Variants of a minibinder against the globin domain of glb-13

The target is the globin domain of globin-related protein glb-13 from Caenorhabditis elegans.

Target sequence: FLTRRERILLEQSWRKTRKTGADHIGSKIFFMVLTAQPDIKAIFGLEKIPTGRLKYDPRFRQHALVYTKTLDFVIRNLDYPGKLEVYFENLGKRHVAMQGRGFEPGYWETFAECMTQAAVEWEANRQRPTLGAWRNLISCIISFMRRGFD

Starting binder sequence: GYEELLGPNTTEEDVEEFMALLERFRELVEQWKAAEADGSSSDQELGDLYWQMQETSLEQTARFPEVAEKSEEFAEVFEQFKEIAVLFYGF

Co-folded model of the target and the binder:
């Protein structure tokens, strides 16, 4: 999983970001995801909502909070890699049922790119070890979800 | 209670309709939690309940925004729905 230093860097990064309004983080990531891959909008019933109105739509706002809460859960459990592994494998399995709504596992690569870019923006001084820790965390989580999906 | 939800722009009929939707929303949340805990329901069945939770709560907030803002029970059920969303969808 992650090194002790990586876990500490992530906890410090998240704590700092949470102080400045963590509700914006999920919104920022989800907005980037829907902009980068508009096909994802249909999963949430957002396909007819233009980009400029997305962040005002209650479906968008709801799932943006889910992103924030899921990240909060991940950071709280960085010292329990087995718990995270089982949790995200199960989430991956559950996404098989969402293919009928248009889910594709390649959308997790879109999420990873957006999450990485969001971390670049909130780590304004571009601290490479902290950005590397975010990238490694998201890569691990996606690998767990892909394993559960398959 | 009922009287707490009334207001200058909120009729008794509005509150009655909101409360009917809230009962449905609470039932969906309870059904999801029971089905998940029992382990006998498929992920497709859990998904069907999940998307109905989203649809029901969306109708409450779209049609009755002032009532939804005042309702402590709605806020409690909605928080449970967000917890389910983390467990079911996450990312």
């Amino acid at each position: 999983f992650l090194t002790r230093r990586e876990r500490i860097l992530l906890e410090q990064s998240w704590r700092k970001t949470r102080k400045t309004g963590a509700d914006h983080i999920g919104s920022k990531i989800f907005f980037m995801v829907l902009t980068a891959q508009p096909d994802i909008k249909a999963i949430f019933g957002l396909e007819k909502i233009p980009t400029g109105r997305l962040k005002y739509d209650p479906r968008f706002r709801q799932h943006a909070l889910v992103y924030t809460k899921t990240l909060d859960f991940v950071i709280r459990n960085l010292d329990y890699p087995g718990k995270l592994e089982v949790y995200f494998e199960n989430l991956g399995k559950r996404h098989v049922a969402m293919q009928g709504r248009g889910f594709e596992p390649g959308y997790w690569e879109t999420f990873a790119e957006c999450m990485t870019q969001a971390a670049v923006e909130w780590e304004a001084n571009r601290q490479r070890p902290t950005l590397g820790a975010w990238r490694n965390l998201i890569s691990c989580i996606i690998s767990f979800m892909r394993r559960g999906f398959d | 209670g009922y009287e707490e939800l009334l207001g200058p722009n909120t009729t008794e009929e509005d509150v009655e309709e909101f409360m009917a939707l809230l009962e449905r929303f609470r039932e969906l949340v309870e059904q999801w939690k029971a089905a998940e805990a029992d382990g006998s329901s498929s992920d497709q069945e859990l998904g069907d309940l999940y998307w109905q939770m989203q649809e029901t709560s969306l109708e409450q907030t779209a049609r009755f925004p002032e009532v939804a803002e005042k309702s402590e029970e709605f806020a409690e059920v909605f928080e449970q729905f967000k917890e389910i969303a983390v467990l079911f969808y996450g990312f």

All structures and binding outcomes described here are computed predictions, and none has been measured.

(1) The first mutant combines L46R, Y89F and F91P. In the starting binder, L46 of helix 2 grazes target R94, Y89 in the C-terminal loop lies against target I43, F44, H63, H95 and M98, and F91 fills a largely hydrophobic pocket of target Y67, T70, L71, F88, F111, I141 and M145. Predicted binding is far weaker, leaving the starting design as the incumbent. The model cannot place this mutant reliably. Losing the ring that fills the pocket is a plausible cause, although the three changes cannot be separated.

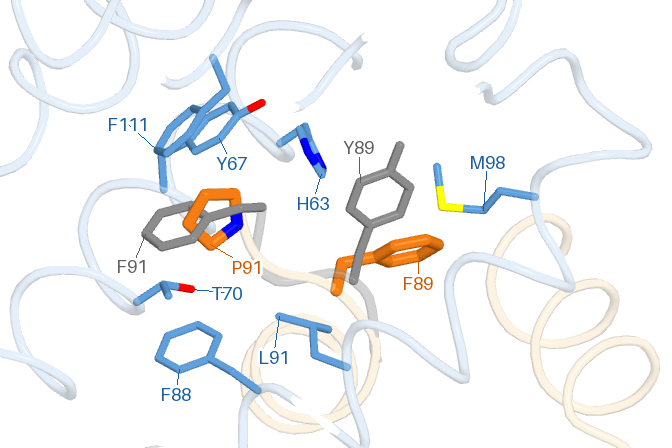
F91P and Y89F near target H63, Y67, F88 and F111, with old side chains gray, new ones orange and target residues blue. Each close-up shows one of several predicted models, with close polar atoms joined by dashes; only those that persist from model to model count as bonds in the text.

(2) Q54F, F88N and G90A are made together. Binder Q54, on helix 2, lightly touches target F44, R59 and Q62; binder F88, on helix 4, rests on target R94 and M98; and loop residue G90 skims target residues including T70 and L91. Predicted binding is about the same, and the incumbent stays. F54 packs more fully on the same neighbours, N88 hydrogen-bonds to target N90 and R94, and A90 meets target T70 and L91. Losses elsewhere, including a backbone hydrogen bond to target R94, may offset these gains.

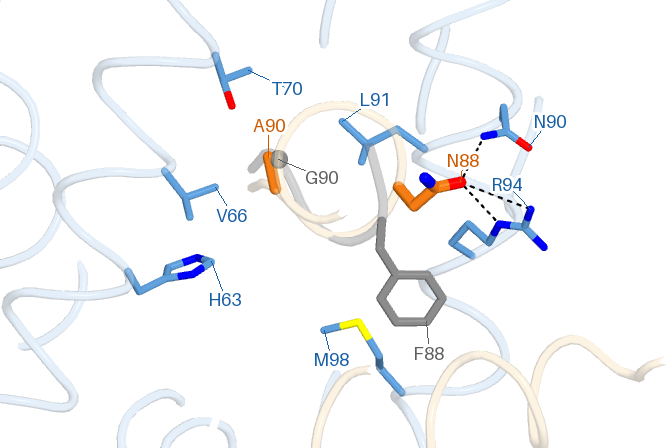
G90A and F88N beside target T70, N90, L91 and R94.

(3) L58A shortens a helix 2 side chain that lies against target P58 and R59. The calculation favors this mutant, which becomes the incumbent. A58 still touches R59, while binder T61 reaches target P58 and binder Q54 hydrogen-bonds to the backbone of target F44. The smaller residue probably lets the rest of the helix settle against the target.

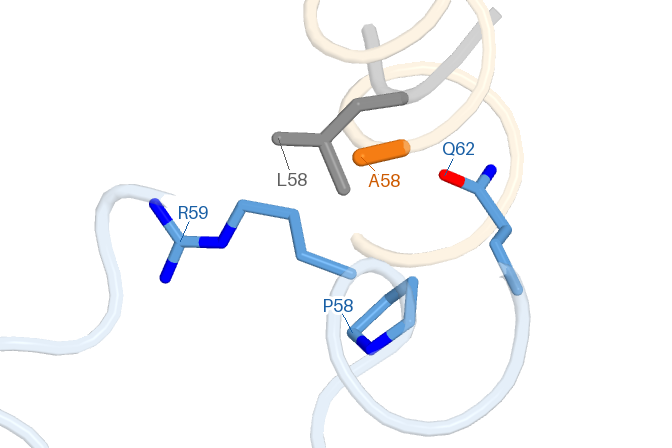
L58A with target P58, R59 and Q62.

(4) V86H replaces a helix 4 valine that touches target K69 and forms a backbone hydrogen bond with target Y87. The mutant is about as likely to bind, by the model, and valine is retained. Histidine reaches target F73 and adds hydrogen bonds to target T70 and Y87, but salt bridges from binder D43 and E79 to target K93 and K69 are lost, suggesting an even trade.

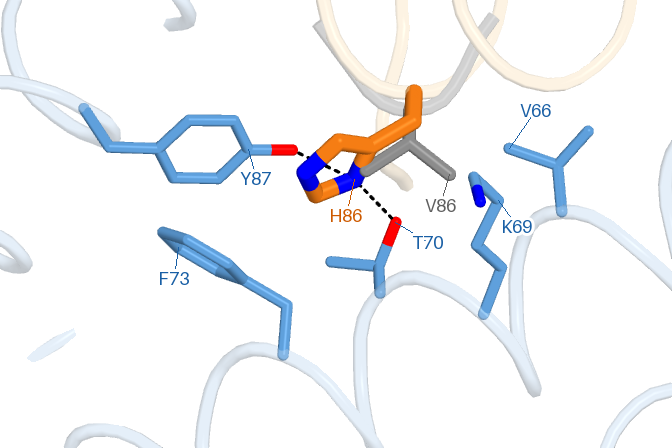
V86H with target K69, T70, F73 and Y87.

(5) This mutant carries E36D, W51F and F88N. Binder E36, on helix 1, forms a salt bridge with target R94; W51, on helix 2, contacts target I43, F44 and R101; and binder F88 covers target R94 and M98. The calculation shows no real preference, so none of the changes is kept. D36 preserves the bridge, F51 holds the tryptophan's contacts and adds target M98, and N88 hydrogen-bonds to R94. In this combination, a smaller aromatic ring appears adequate at position 51.

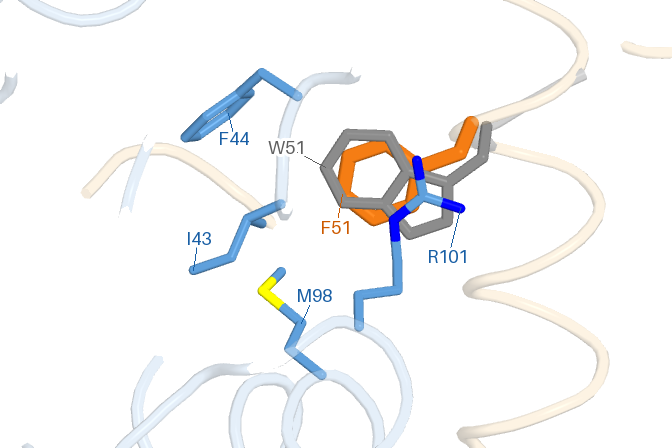
W51F among target I43, F44, M98 and R101.

(6) Q54D alters the glutamine that now bonds to the backbone of target F44 and leans on target R59. Predicted binding hardly moves, and Q54 stays. Aspartate hydrogen-bonds to target Q62 and H63 instead, while binder Y89 loses contact with target I43, H63 and H95. One set of interactions seems to substitute for another.

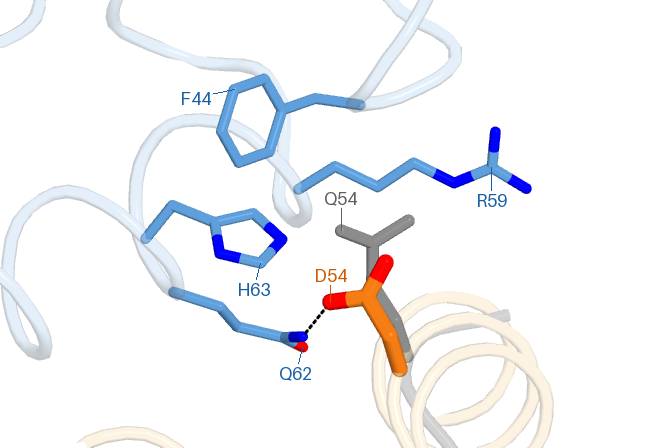
Q54D with target F44, R59, Q62 and H63.

(7) F88N is made alone, removing the binder ring that rests on target R94 and M98. It is predicted to boost binding slightly and joins L58A in the incumbent. Asparagine hydrogen-bonds to R94, and binder Y89 now packs against that arginine too. A small polar partner may suit this charged residue better than a phenyl ring, though loss of the salt bridge from binder E79 to target K69 may limit the benefit.

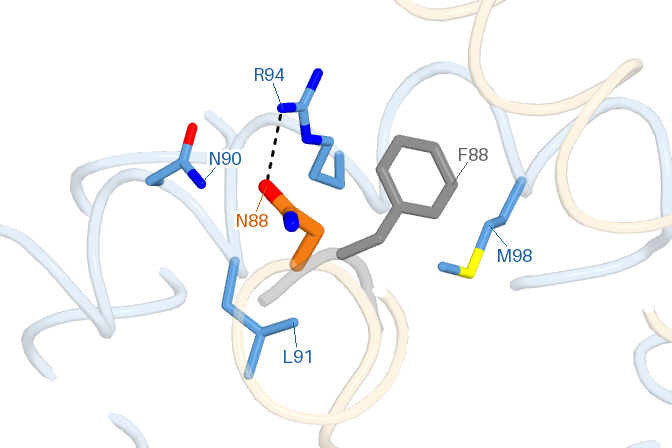
F88N with target N90, L91, R94 and M98.

(8) V86E puts an acid in place of the valine that contacts target V66 and K69. The calculation disfavors it, and the incumbent stands. Glutamate keeps the K69 contact and the backbone bond to target Y87, but loses V66 and forms no salt bridge with the lysine. Partly shielding a charge from water without pairing it is a likely cost.

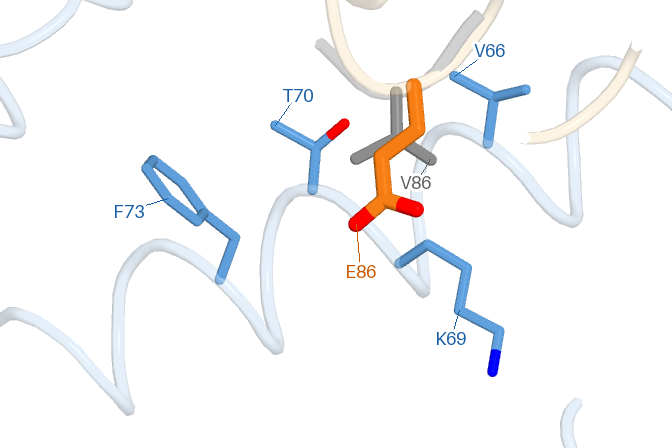
V86E with target V66, K69, T70 and F73.

(9) A58N enlarges the alanine, which only brushes target P58, R59 and Q62 in the incumbent. The mutant is much less likely to bind, by the model, and is dropped. Asparagine packs against P58 and hydrogen-bonds to Q62, yet binder Q54 loses target F44 and R59, and binder W51 loses target M98. As with leucine, extra bulk here probably keeps helix 2 from seating closely.

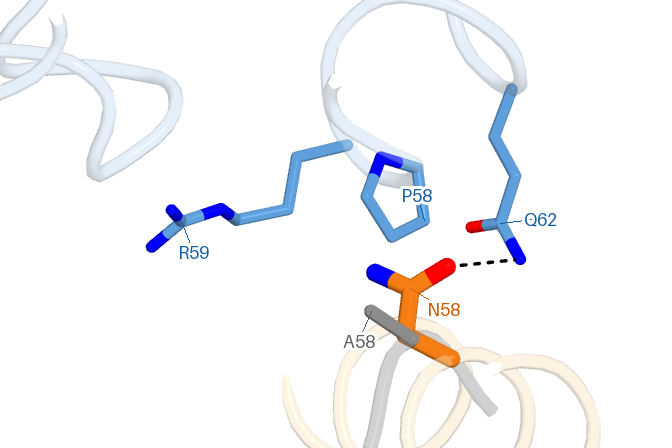
A58N with target P58, R59 and Q62.

(10) D43Q neutralizes a helix 2 aspartate that forms salt bridges with target K93 and R94. Predicted binding is essentially unchanged, and D43 is kept. Glutamine lies along both basic side chains and hydrogen-bonds to R94, which apparently compensates for the lost charge pairs.

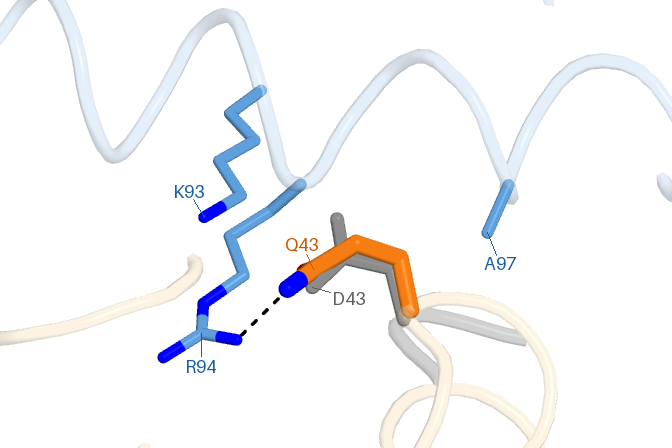
D43Q with target K93, R94 and A97.

(11) G90F adds a ring to the loop glycine, which makes glancing contact with target H63, V66, Y67, T70, Y87 and L91. This change is predicted to diminish binding sharply, so glycine remains. F90 packs against target Y67, T70, L91 and F111, and binder D43 loses its bridge to target K93. The new ring shares much of the pocket used by binder F91, so it may crowd the loop and shift the binder.

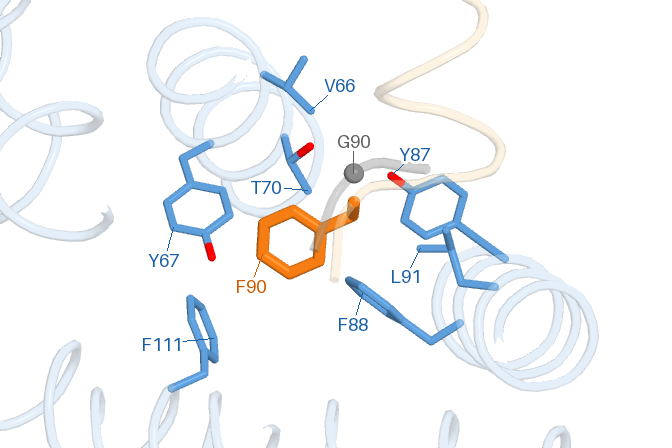
G90F among target Y67, T70, L91 and F111.

(12) Q44M replaces a helix 2 glutamine that sits against target A97. Predicted binding is weaker, and the change is discarded. Methionine scarcely reaches A97, while binder F81 and Y89 lose contact with target Q62 and M98, respectively. These modest shifts do not clearly explain the result.

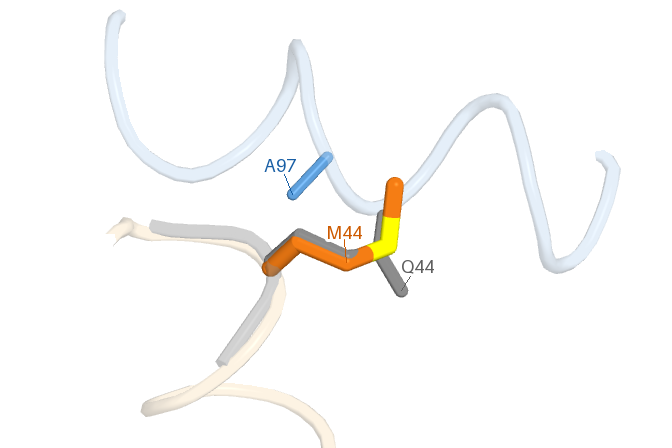
Q44M beside target A97.

(13) V86Q substitutes a neutral amide for the valine next to target V66 and K69. The calculation rates it level with the incumbent, which stays. Glutamine contacts target K69, T70 and F73 and adds a hydrogen bond to target Y87. Because it resembles glutamate in shape, the penalty of V86E probably comes from charge rather than size.

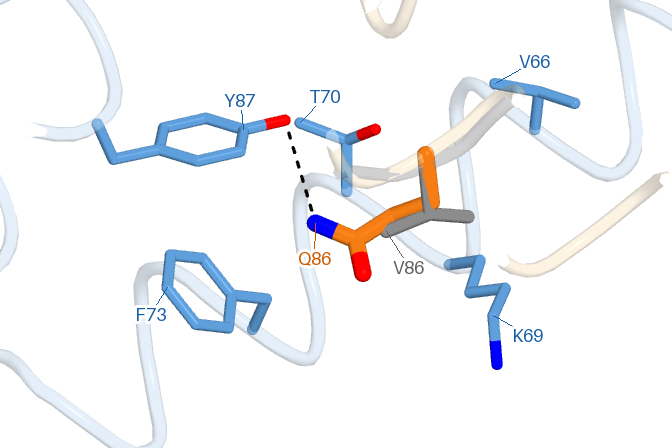
V86Q with target V66, K69, T70, F73 and Y87.

(14) V86Y places a large aromatic residue at the same site beside target V66 and K69. Predicted binding is comparable, and valine is again retained. Tyrosine lies against target K69, T70 and F73 and keeps the backbone bond to target Y87. The site seems to have spare room, with little reward for filling it.

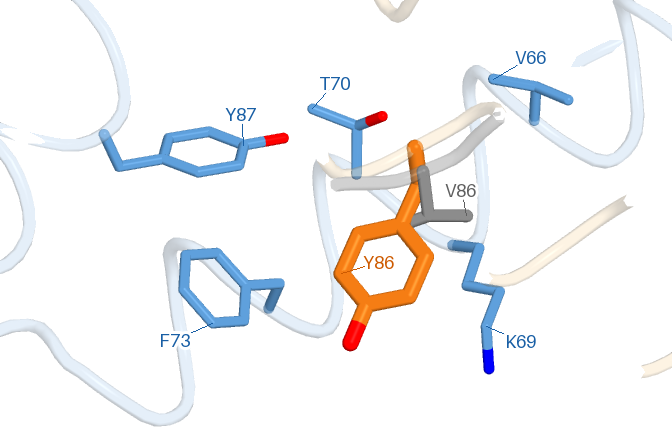
V86Y with target V66, K69, T70, F73 and Y87.

(15) E36D, T61Q and K82I are combined. Binder E36 pairs with target R94, T61 on helix 2 touches target P58, and K82 on helix 4 contacts target L65 while lying near the like charge of target K69. Predicted binding is stronger, and all three changes enter the incumbent. D36 keeps the salt bridge, Q61 adds a hydrogen bond to target Q62, and I82 packs against both L65 and K69. Relief of repulsion and the added bond could each contribute, but neither is tested alone.

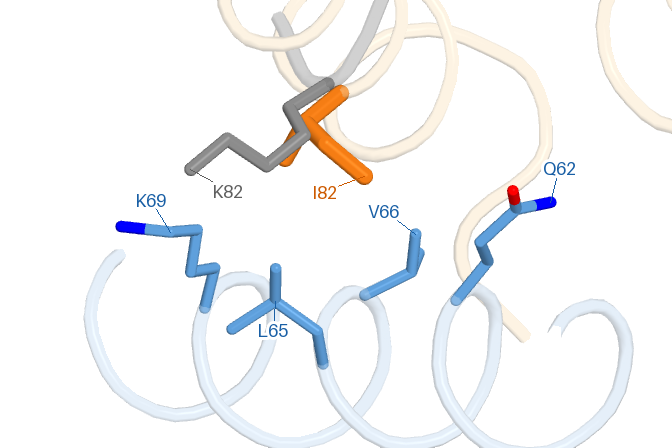
K82I with target Q62, L65, V66 and K69.

(16) D43Q is repeated on the new incumbent, where the aspartate still bridges target K93 and R94. The mutant is neither favored nor disfavored by the calculation, and D43 stays. Glutamine again contacts both residues and hydrogen-bonds to R94, supporting the inference that a negative charge is dispensable here.

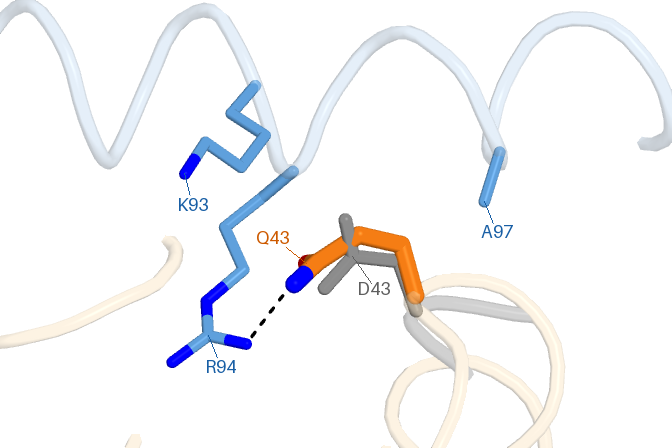
D43Q beside target K93, R94 and A97.

(17) I82S exchanges the isoleucine lying on target L65 and K69 for a small polar residue. The mutant is less likely to bind, by the model, so isoleucine is kept. Serine touches only K69, and binder A58 and Q61 lose their hydrogen bonds to target Q62. Hydrophobic contact with L65 probably helps steady this part of the interface.

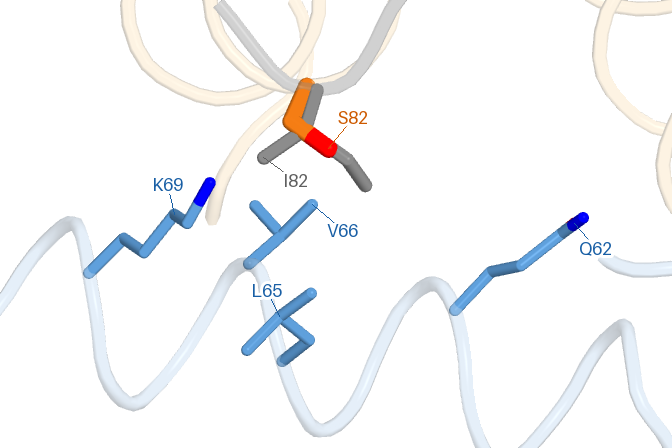
I82S with target Q62, L65, V66 and K69.

The best design overall is mutant 15, which carries E36D, L58A, T61Q, K82I and F88N. Its predicted binding is far stronger than that of the starting binder, and its interface is modelled with confidence.

Final binder sequence: GYEELLGPNTTEEDVEEFMALLERFRELVEQWKAADADGSSSDQELGDLYWQMQETSAEQQARFPEVAEKSEEFAEVFEQFIEIAVLNYGF

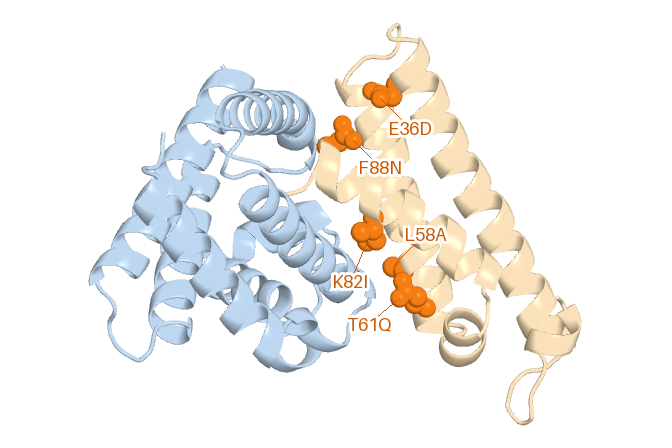
The final complex, with the target pale blue, the binder pale orange and side chains that differ from the start as orange spheres.

Against this target, the predictions favor a binder whose helices 2 and 4 lie close to the surface while F91 fills the pocket around target Y67, F88 and F111. That ring's importance is inferred from its contacts and from one strongly disfavored triple mutant. On helix 2, the favored pattern is an aromatic residue at 51 against target I43 and F44, glutamine rather than methionine at 44, and a small residue at 58, flanked by Q54 and Q61 bonding to target F44 and Q62. On helix 4, it is a hydrophobic residue at 82 against target L65 and, by a slight margin, asparagine at 88. Binder D36, D43 and N88 give target R94 acidic or polar partners, and glutamine serves about as well at 43.

Binder position 86 accepts valine, histidine, glutamine or tyrosine, but glutamate is disfavored. The calculations argue most strongly against added bulk at binder positions 58 and 90, where asparagine and phenylalanine, respectively, gain local contacts yet greatly weaken predicted binding.